# Antibody mutations against the PTS sugar transporter subunit IIA from Alcaligenaceae

Target sequence: MVRVVLVMHQPLGSAFAHCAGHVLGCEPDIVLMDITPADSPEDKVIQLQAILAEAPATLVLTDIFGATPFNIARKAVEATQAQGARAELVTGTNLCMIIKALTGPRDNLQELVELVRASGAKGIVSACCTT

Starting antibody Fv, with heavy (H:) and light (L:) chains each numbered sequentially: VH: EVKLEESGGGLVQPGGSMKLSCAASGFNFKFNEMDWVRQSPEKGLEWVAEIDGPINNGAIHYAESVKGRFTVSRDDSKSSVYLQMNSLRAEDTGIYYCSGLLNFYWGQGTLVTVSA VL: QVVLTQSPGIMSASPGEKVTITCSASSSVDSIYWFQQKPGTSPKLWIYSTSYLASGVPARFRGSGSGTSYSLTISRMEAEDAATYYCQQSGSYPITFGGGTKLEIK

The two are predicted to dock like this:
């Protein structure tokens, strides 16, 4: 079963998990790593690697591409992949992506990545109304 | 294991009506989109309709060829999706598939024949 | 609406031959899905997001392309690969399929 981890600027991961729980009507199966300016990036990479090592496969979701949470996640995922374990990273997360990650089939990491990415893109609609 | 099973197909006269059903299991049906896709020798595979779950406000989309005549609906308590087809035409003849999760999964299809 | 044009419509290949099937889009798309269908069965997802093989698909299959030009390649044809292959886009409504390519074994 693919584990879902949010690595984001505090308090965004926690806020997403709260909203996901409201939408789903139950406690979401999410591991949170909210990042603050006081955190040591090197320490967080080590902590995240340990989390990734606990599951056969992990999908890591981050907020801003290129920001500190993304860089922490990228380093941990790359290190995990170098050890032959299964982990993938997707950035630019919206709530549609999180709900799909929790409700889609979680037995194939690469397929779940595609479903999540597509759900996120589908949820982005121009303000121009369509009926 | 994801399973989709269509039912309700058969023979119908032009101008008639028919309702197709699809029972789903093996995934979280409530939060995921479902599609109807049909197939005929003349047109091959043709997407018909999609109904979303609550994360996209249950959004519904139709192919232009069926808009105004077909209605897609869902019953999340029965994990089922439906296609109400009205004002049927000969060109609506084909095998109707229930499909979901970006067409990752397909049922076996149910045959609809519109013939005088 | 995005029109997908597949080429060829029908082809034959001997065992061990390299096979290439093309899918051309009327406007740029982000990716293409490929489906395999054998007579009397429903379509199966074969390749998703242009280049990823669906579960259980043999490694001799490859998908590639970008923009408006996409292809499915079989490095060495096998008898079990005889089927009809459809490309699909779902990046914009309406969702559209190519007309199919019937691949036969010689």
């Amino acid at each position: 079963m693919v584990r879902v981890v949010l690595v984001m600027h505090q308090p965004l991961g926690s806020a997403f998990a709260h909203c996901a729980g409201h939408v789903l009507g139950c406690e979401p199966d999410i591991v949170l790593m909210d990042i603050t300016p006081a955190d040591s990036p090197e320490d967080k990479v080590i902590q995240l690697q340990a989390i990734l090592a606990e599951a056969p496969a992990t999908l890591v979701l981050t907020d801003i591409f290129g920001a500190t949470p993304f860089n922490i996640a990228r380093k941990a995922v790359e290190a995990t992949q170098a050890q032959g374990a299964r982990a993938e990273l997707v950035t630019g997360t919206n709530l549609c992506m999180i709900i799909k990650a929790l409700t889609g089939p979680r037995d194939n990491l690469q397929e779940l990545v595609e479903l999540v990415r597509a759900s996120g893109a589908k949820g982005i609609v121009s303000a121009c109304c369509t009926t | 294991e994801v399973k989709l099973e269509e039912s309700g197909g058969g023979l119908v006269q032009p101008g008639g009506s028919m309702k197709l059903s699809c029972a789903a299991s093996g995934f979280n049906f409530k939060f995921n989109e479902m599609d109807w896709v049909r197939q005929s020798p003349e047109k091959g595979l043709e997407w018909v309709a999609e109904i979303d779950g609550p994360i996209n406000n249950g959004a519904i989309h139709y192919a232009e060829s069926v808009k105004g005549r077909f209605t897609v609906s869902r019953d999340d308590s029965k994990s089922s999706v439906y296609l109400q087809m009205n004002s049927l035409r000969a060109e609506d003849t084909g095998i109707y598939y229930c499909s979901g999760l970006l067409n990752f999964y397909w049922g076996q299809g149910t045959l609809v024949t519109v013939s005088a | 609406q995005v029109v997908l044009t597949q080429s060829p419509g029908i082809m034959s290949a001997s065992p061990g031959e390299k096979v290439t099937i093309t899918c051309s889009a009327s406007s740029s798309v982000d990716s293409i899905y490929w489906f395999q269908q054998k007579p009397g069965t429903s379509p199966k997802l074969w390749i998703y997001s242009t280049s990823y093989l669906a579960s259980g698909v043999p490694a001799r299959f490859r998908g590639s392309g970008s923009g408006t030009s996409y292809s499915l390649t079989i490095s060495r044809m096998e008898a079990e690969d005889a089927a009809t292959y459809y490309c699909q886009q779902s990046g914009s409504y309406p969702i559209t399929f190519g007309g199919g390519t019937k691949l036969e074994i010689k």

All structures and binding effects described here came from computation rather than measurement.

## Design 1: H:N32I/L:S55F

In the starting antibody, H:Asn32 in CDR-H1 hydrogen-bonded to target Lys100 and the backbone of Thr103, while the backbone of L:Ser55 in CDR-L2 bonded to target Glu111.

Replacing both made a much poorer predicted binder, with no reliable binding geometry. Isoleucine cannot reproduce the amide's hydrogen bonds, and phenylalanine adds considerable bulk, so either could have been responsible. The starting antibody remained the current lead.

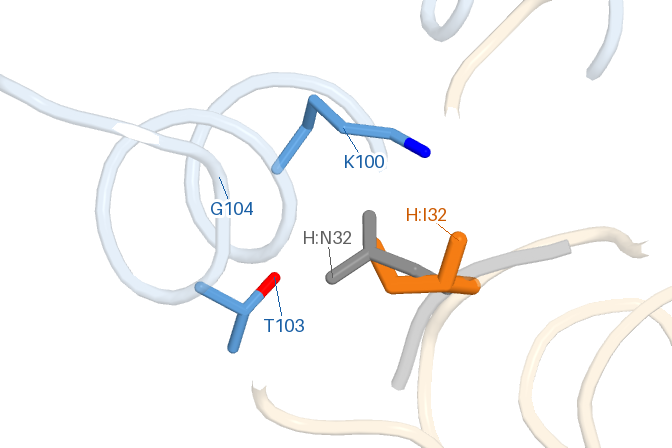
H:N32I is shown near target Lys100, Thr103 and Gly104, with the old side chain gray, the new one orange and the target's residues blue. The close-ups each come from a single predicted structure, whose polar contacts are dashed; the text follows the consensus of the predictions, so the two can differ.

## Design 2: H:N56F/H:L101P

H:Asn56 in CDR-H2 only grazed target Cys96, Lys122 and Gly123. H:Leu101 in CDR-H3 rested against target Pro105 and Leu115.

Predicted affinity increased, and this design became the current lead. H:Phe56 lay against the residues that asparagine had hardly reached, while H:Pro101 kept both of leucine's partners. H:Val2 and H:Phe27 also met target Pro105, and H:Tyr105 gained a hydrogen bond to target Glu111, although L:Tyr52 slipped back from target Gln110. The aromatic ring probably covered more surface, and proline may have stiffened the loop, but their contributions were not separated.

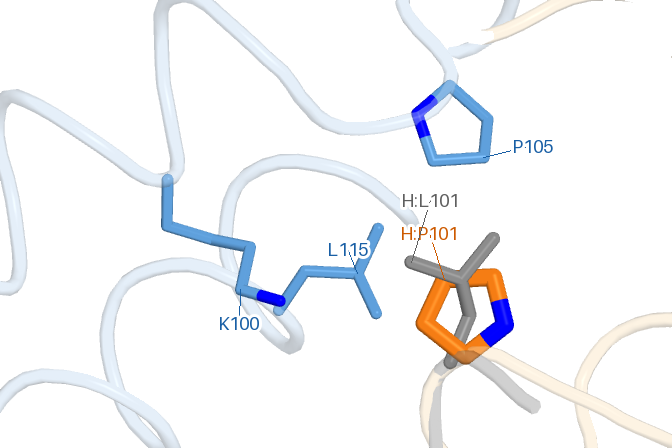
H:L101P is shown with target Lys100, Pro105 and Leu115.

## Design 3: H:N28D

H:Asn28 in CDR-H1 sat against target Thr103, and their backbones shared a hydrogen bond.

With aspartate, predicted affinity was essentially unchanged. Both interactions survived, as might be expected from a similarly shaped side chain and a bond involving only backbone atoms. The current lead kept asparagine.

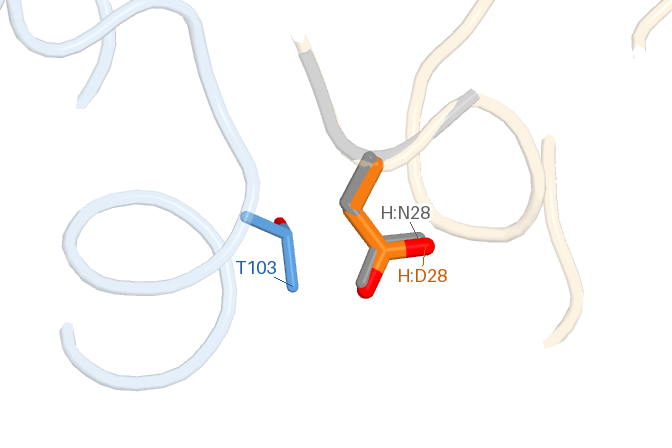
H:N28D is shown beside target Thr103.

## Design 4: H:L102Y/H:F104Y

These CDR-H3 residues lay along a target helix, H:Leu102 touching Leu115 and Ala118, and H:Phe104 touching Glu111, Glu114 and Leu115.

The double tyrosine design was predicted to bind far worse and was dropped. H:Tyr102 kept its neighbors and added a hydrogen bond to the backbone of target Ser119, and L:Ser49 bonded to target Glu114. However, H:Tyr104 lost touch with Glu114, and H:Pro101 with Leu115. The extra bulk may have disturbed the loop's fit more than the new bonds could repay.

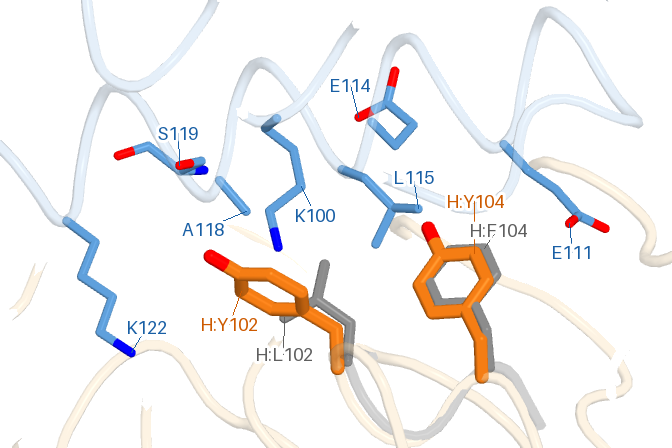
H:L102Y/H:F104Y is shown with target residues including Glu111, Glu114, Leu115, Ala118 and Ser119.

## Design 5: H:G58Y

H:Gly58 in CDR-H2 had no consistent partner on the target.

Tyrosine gave neither a better nor a poorer predicted binder. The ring found no lasting contact either, suggesting that this position lay too far from the interface for added size to help. Glycine stayed.

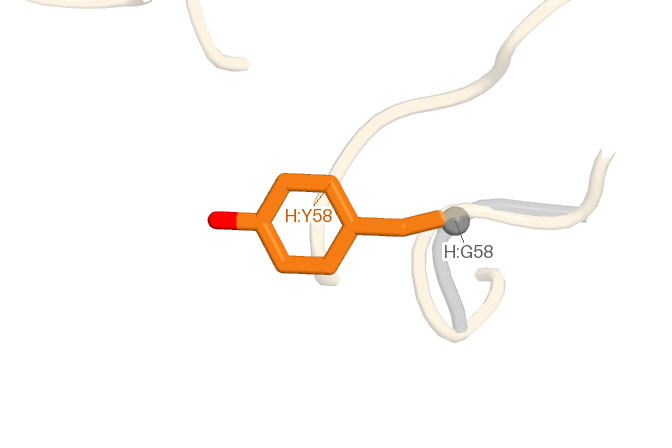
H:G58Y is shown with no target residue close enough to draw.

## Design 6: H:F31I

H:Phe31 in CDR-H1 covered a largely hydrophobic patch formed by target Val23, Leu24, Ile99 and Thr103.

Predicted affinity fell sharply with isoleucine, and the complex could no longer be modelled with confidence. Because this was a single mutation, it showed that hydrophobicity alone was insufficient here. A shorter, branched side chain probably could not span the patch as the flat ring did. The current lead retained phenylalanine.

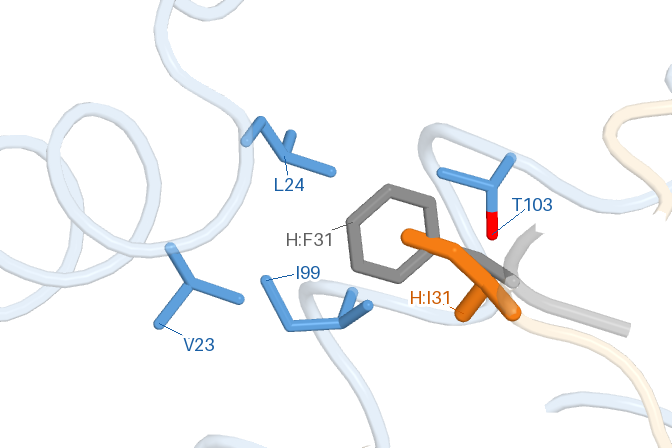
H:F31I is shown facing target Val23, Leu24, Ile99 and Thr103.

## Design 7: H:L102Q/L:Y52N

H:Leu102 contacted target Leu115 and Ala118, whereas L:Tyr52 in CDR-L2 merely brushed target Gln110.

This design was predicted to bind about as well as the current lead and did not replace it. H:Gln102 preserved leucine's contacts, L:Asn52 no longer reached the target, and L:Tyr93 picked up a hydrogen bond to target Lys122. Glutamine's methylene groups may have stood in for leucine, and the light-chain tyrosine apparently had little to lose.

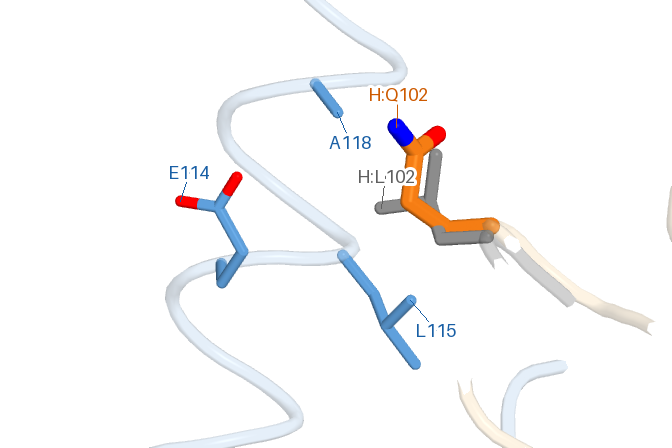
H:L102Q is shown near target Glu114, Leu115 and Ala118.

## Design 8: H:I55V/L:Y48T

H:Ile55 in CDR-H2 leaned on target Cys96 and Ile99. The framework residue L:Tyr48 touched target Gln110, Glu111 and Glu114 and hydrogen-bonded to the Gln110 backbone.

The pair made a better predicted binder and was carried forward as the current lead. H:Val55 held both hydrophobic contacts with a smaller side chain. L:Thr48 gave up all of tyrosine's interactions, while neighboring L:Ser49 formed a hydrogen bond to target Glu114. Removing the ring may have let the light chain settle more comfortably against the helix, though neither mutation was tried alone.

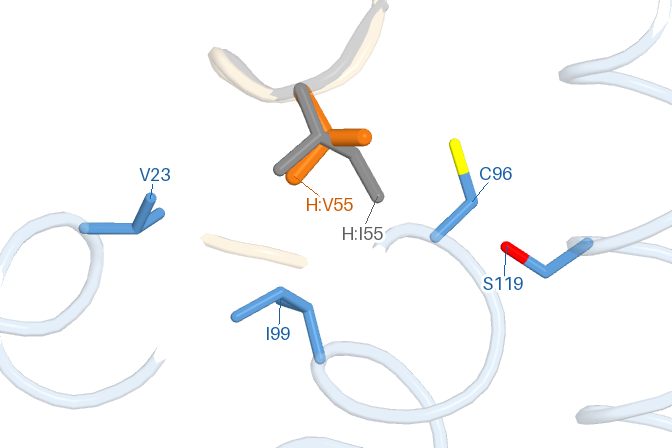
H:I55V is shown with target Val23, Cys96, Ile99 and Ser119.

## Design 9: H:N103T

H:Asn103 sat between two target-facing CDR-H3 residues but made no persistent contact itself.

With threonine, the antibody was predicted to bind better, making this the current lead. H:Thr103 did not engage the target either. Instead, H:Phe27 gained contact with target Gly104, and the backbone of L:Ser55 bonded to target Glu111. The benefit was presumably indirect, perhaps because the beta-branched side chain favored a loop shape that seated the surrounding residues better.

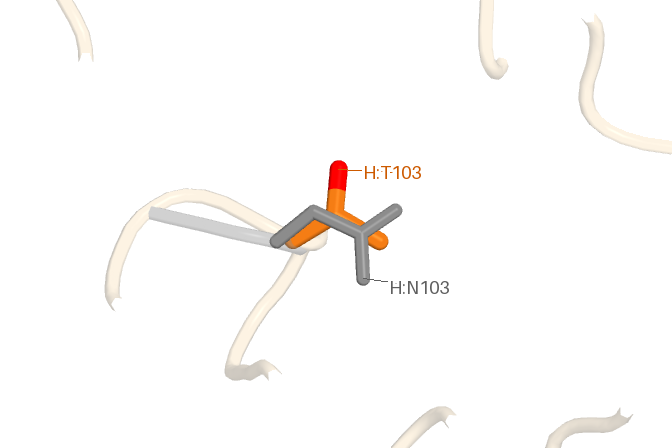
H:N103T is shown without target residues, since none lies near enough.

## Design 10: H:Y105F

H:Tyr105 in CDR-H3 lay against target Pro105 and hydrogen-bonded to target Glu111.

Removing its hydroxyl left predicted affinity about level, so the current lead stood. H:Phe105 kept the proline contact without the hydrogen bond, and L:Ser55 came up against target Asn108. The ring therefore seemed to matter more than the hydroxyl, consistent with the way aromatic faces often stack on proline.

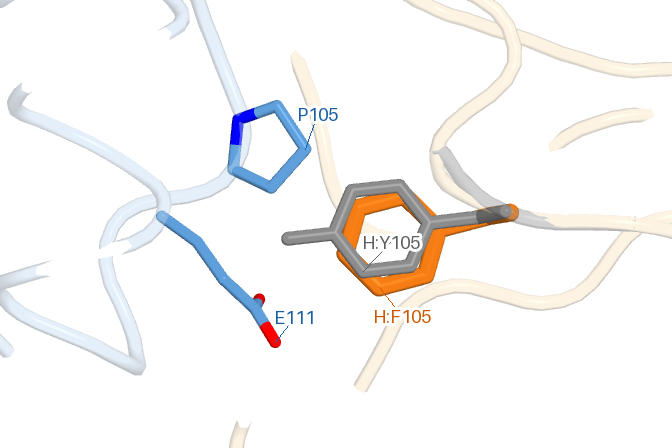
H:Y105F is shown with target Pro105 and Glu111.

## Design 11: L:Y33H

L:Tyr33 in CDR-L1 both touched and hydrogen-bonded to target Glu114.

The histidine version was a comparable predicted binder, even though the shorter side chain kept no regular contact with the target. The tyrosine's bond may have offered little net gain, since a surface glutamate can also bond to water. The mutation was not adopted.

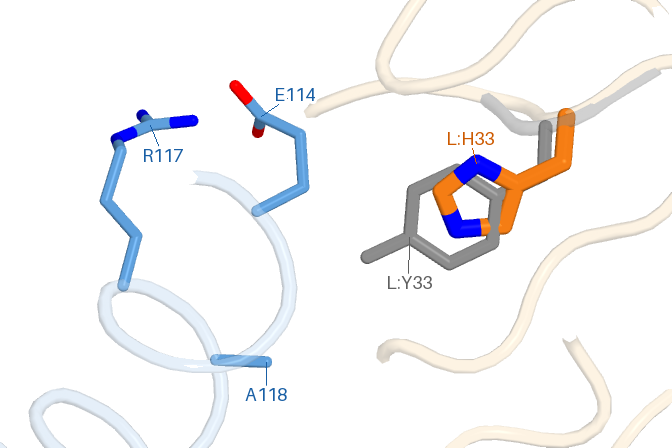
L:Y33H is shown near target Glu114, Arg117 and Ala118.

## Design 12: H:V55A/L:Y52I

In the current lead, H:Val55 touched target Cys96 and Ile99, and L:Tyr52 was again resting on target Gln110.

Predicted affinity decreased steeply, and both mutations were discarded. L:Ile52 still reached Gln110, but H:Ala55 lost both its partners. H:Phe56 also came away from target Lys122 and Gly123, and H:Pro101 from target Leu115. Since an earlier design had tolerated asparagine at L:52, alanine was the likelier culprit, probably being too small to fill the space that isoleucine or valine occupied.

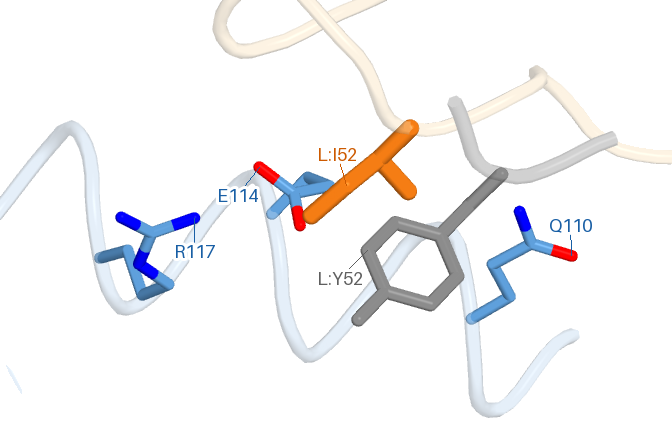
L:Y52I is shown with target Gln110, Glu114 and Arg117.

## Design 13: H:N32Y/H:Y105L

H:Asn32 now hydrogen-bonded to target Lys100 and Thr103, including the latter's backbone. H:Tyr105 still contacted target Pro105 and Glu111.

The result was a far poorer predicted binder whose position on the target was uncertain. Tyrosine probably could not fit the compact amide's bonding geometry, and leucine removed the ring beside the proline. Either change could have done the damage, and neither was kept.

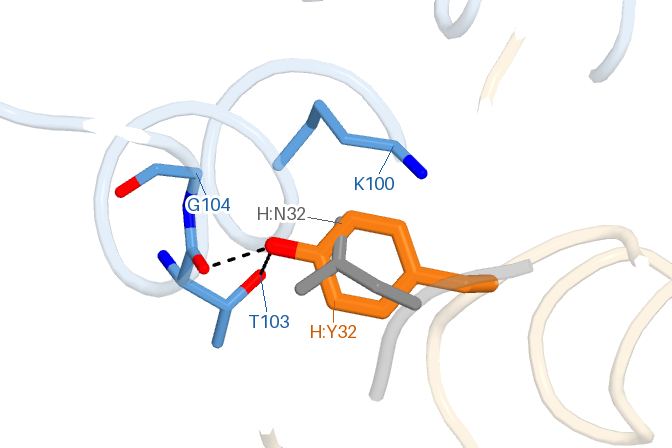
H:N32Y from design 13 is shown near target Lys100, Thr103 and Gly104.

## Design 14: H:N32Y/H:Y105R

Tyrosine again replaced the amide bonded to target Lys100 and Thr103, this time with arginine replacing the ring next to target Pro105 and Glu111.

This combination was also predicted to bind much worse, leaving the current lead in place. Arginine could in principle pair with Glu111, but no trustworthy complex emerged. Every design that replaced H:Asn32 had behaved this way, which suggested that its hydrogen bonds were important, although each also carried a second mutation.

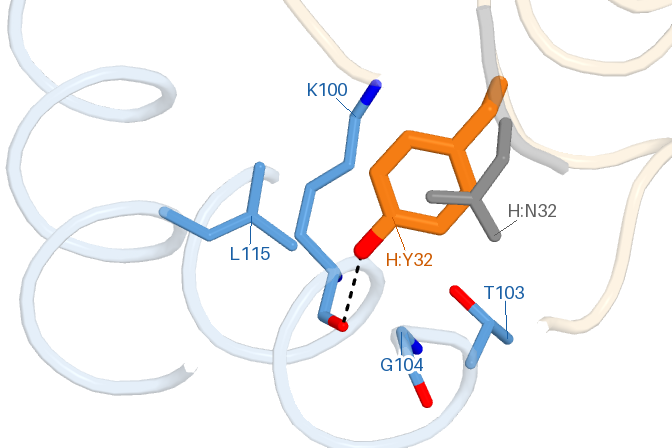
H:N32Y from design 14 is shown with target Lys100, Thr103, Gly104 and Leu115.

## Design 15: H:F31H/H:E33Y

H:Phe31 covered target Val23, Leu24 and Thr103, and nearby H:Glu33 formed a salt bridge with target Lys100.

A large decrease in predicted affinity followed, and the design was set aside. With no dependable binding geometry to inspect, the cause could only be inferred. Histidine offered a smaller, more polar ring to a hydrophobic patch, while tyrosine removed the charge that had complemented the lysine.

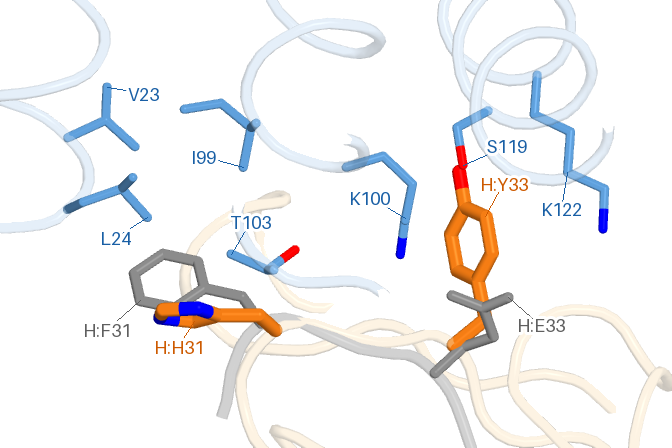
H:F31H/H:E33Y is shown with target residues including Val23, Leu24, Ile99, Lys100 and Thr103.

## Design 16: H:L102M/H:Y105V

H:Leu102 sat on target Leu115 and Ala118, while H:Tyr105 engaged target Pro105 and Glu111.

Predicted affinity dropped substantially, so neither mutation was retained. H:Met102 maintained leucine's contacts, but H:Val105 fell out of reach of the target. H:Phe27 also lost target Gly104, and the backbone bonds from H:Glu1 to target Asp107 and from L:Ser55 to target Glu111 disappeared. Losing the aromatic ring was the more plausible cause, given that phenylalanine had been tolerated at H:105 and glutamine at H:102.

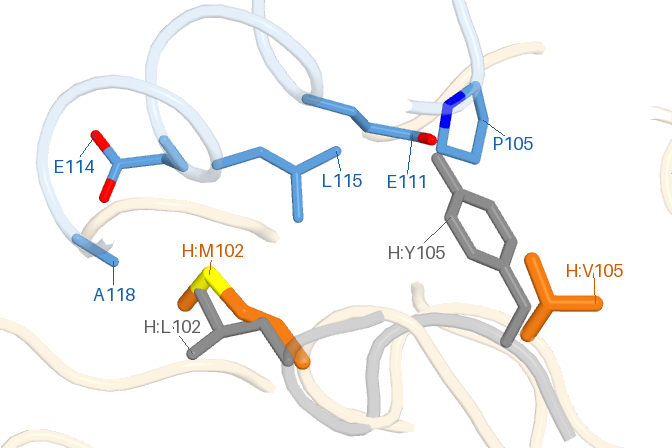
H:L102M/H:Y105V is shown with target Pro105, Glu111, Glu114, Leu115 and Ala118.

## The final antibody and what the predictions favor

Design 9 was the best overall, combining H:I55V/H:N56F/H:L101P/H:N103T/L:Y48T. It was a much better predicted binder than the starting antibody, with a confidently modelled interface.

Final sequence: VH: EVKLEESGGGLVQPGGSMKLSCAASGFNFKFNEMDWVRQSPEKGLEWVAEIDGPVFNGAIHYAESVKGRFTVSRDDSKSSVYLQMNSLRAEDTGIYYCSGPLTFYWGQGTLVTVSA VL: QVVLTQSPGIMSASPGEKVTITCSASSSVDSIYWFQQKPGTSPKLWITSTSYLASGVPARFRGSGSGTSYSLTISRMEAEDAATYYCQQSGSYPITFGGGTKLEIK

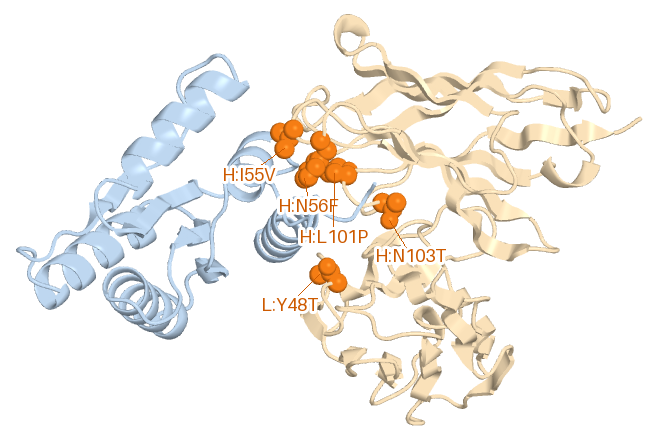
The final complex is shown with the target pale blue, the antibody pale orange and the mutated side chains as orange spheres.

Against this target, the predictions favor an interface carried mainly by the heavy chain. The clearest preference is for phenylalanine at H:31, over target Val23, Leu24 and Thr103. Beside it, they favor the compact amide of H:Asn32 for target Lys100 and Thr103, and the acidic H:Glu33 for Lys100, although those positions were changed only in pairs. H:Glu50 and H:Asp52 supplied salt bridges to target Lys122 and were never varied.

In CDR-H2, the favored combination is a branched hydrophobic residue at H:55, against target Cys96 and Ile99, with phenylalanine at H:56 extending to target Lys122 and Gly123. In CDR-H3, it is proline at H:101, a medium-sized side chain at H:102 and phenylalanine at H:104 around target Leu115, supported by threonine at H:103 and an aromatic ring at H:105 on target Pro105. The light chain appears more forgiving, with room for change at L:33 and L:52 and for a small residue at L:48.

The predictions argue against replacing H:Phe31 or H:Asn32, shrinking H:55 to alanine, removing the ring at H:105, or placing tyrosines at both H:102 and H:104. Close fit over the target's hydrophobic patches appears to be a better guide to predicted affinity than additional hydrogen bonds.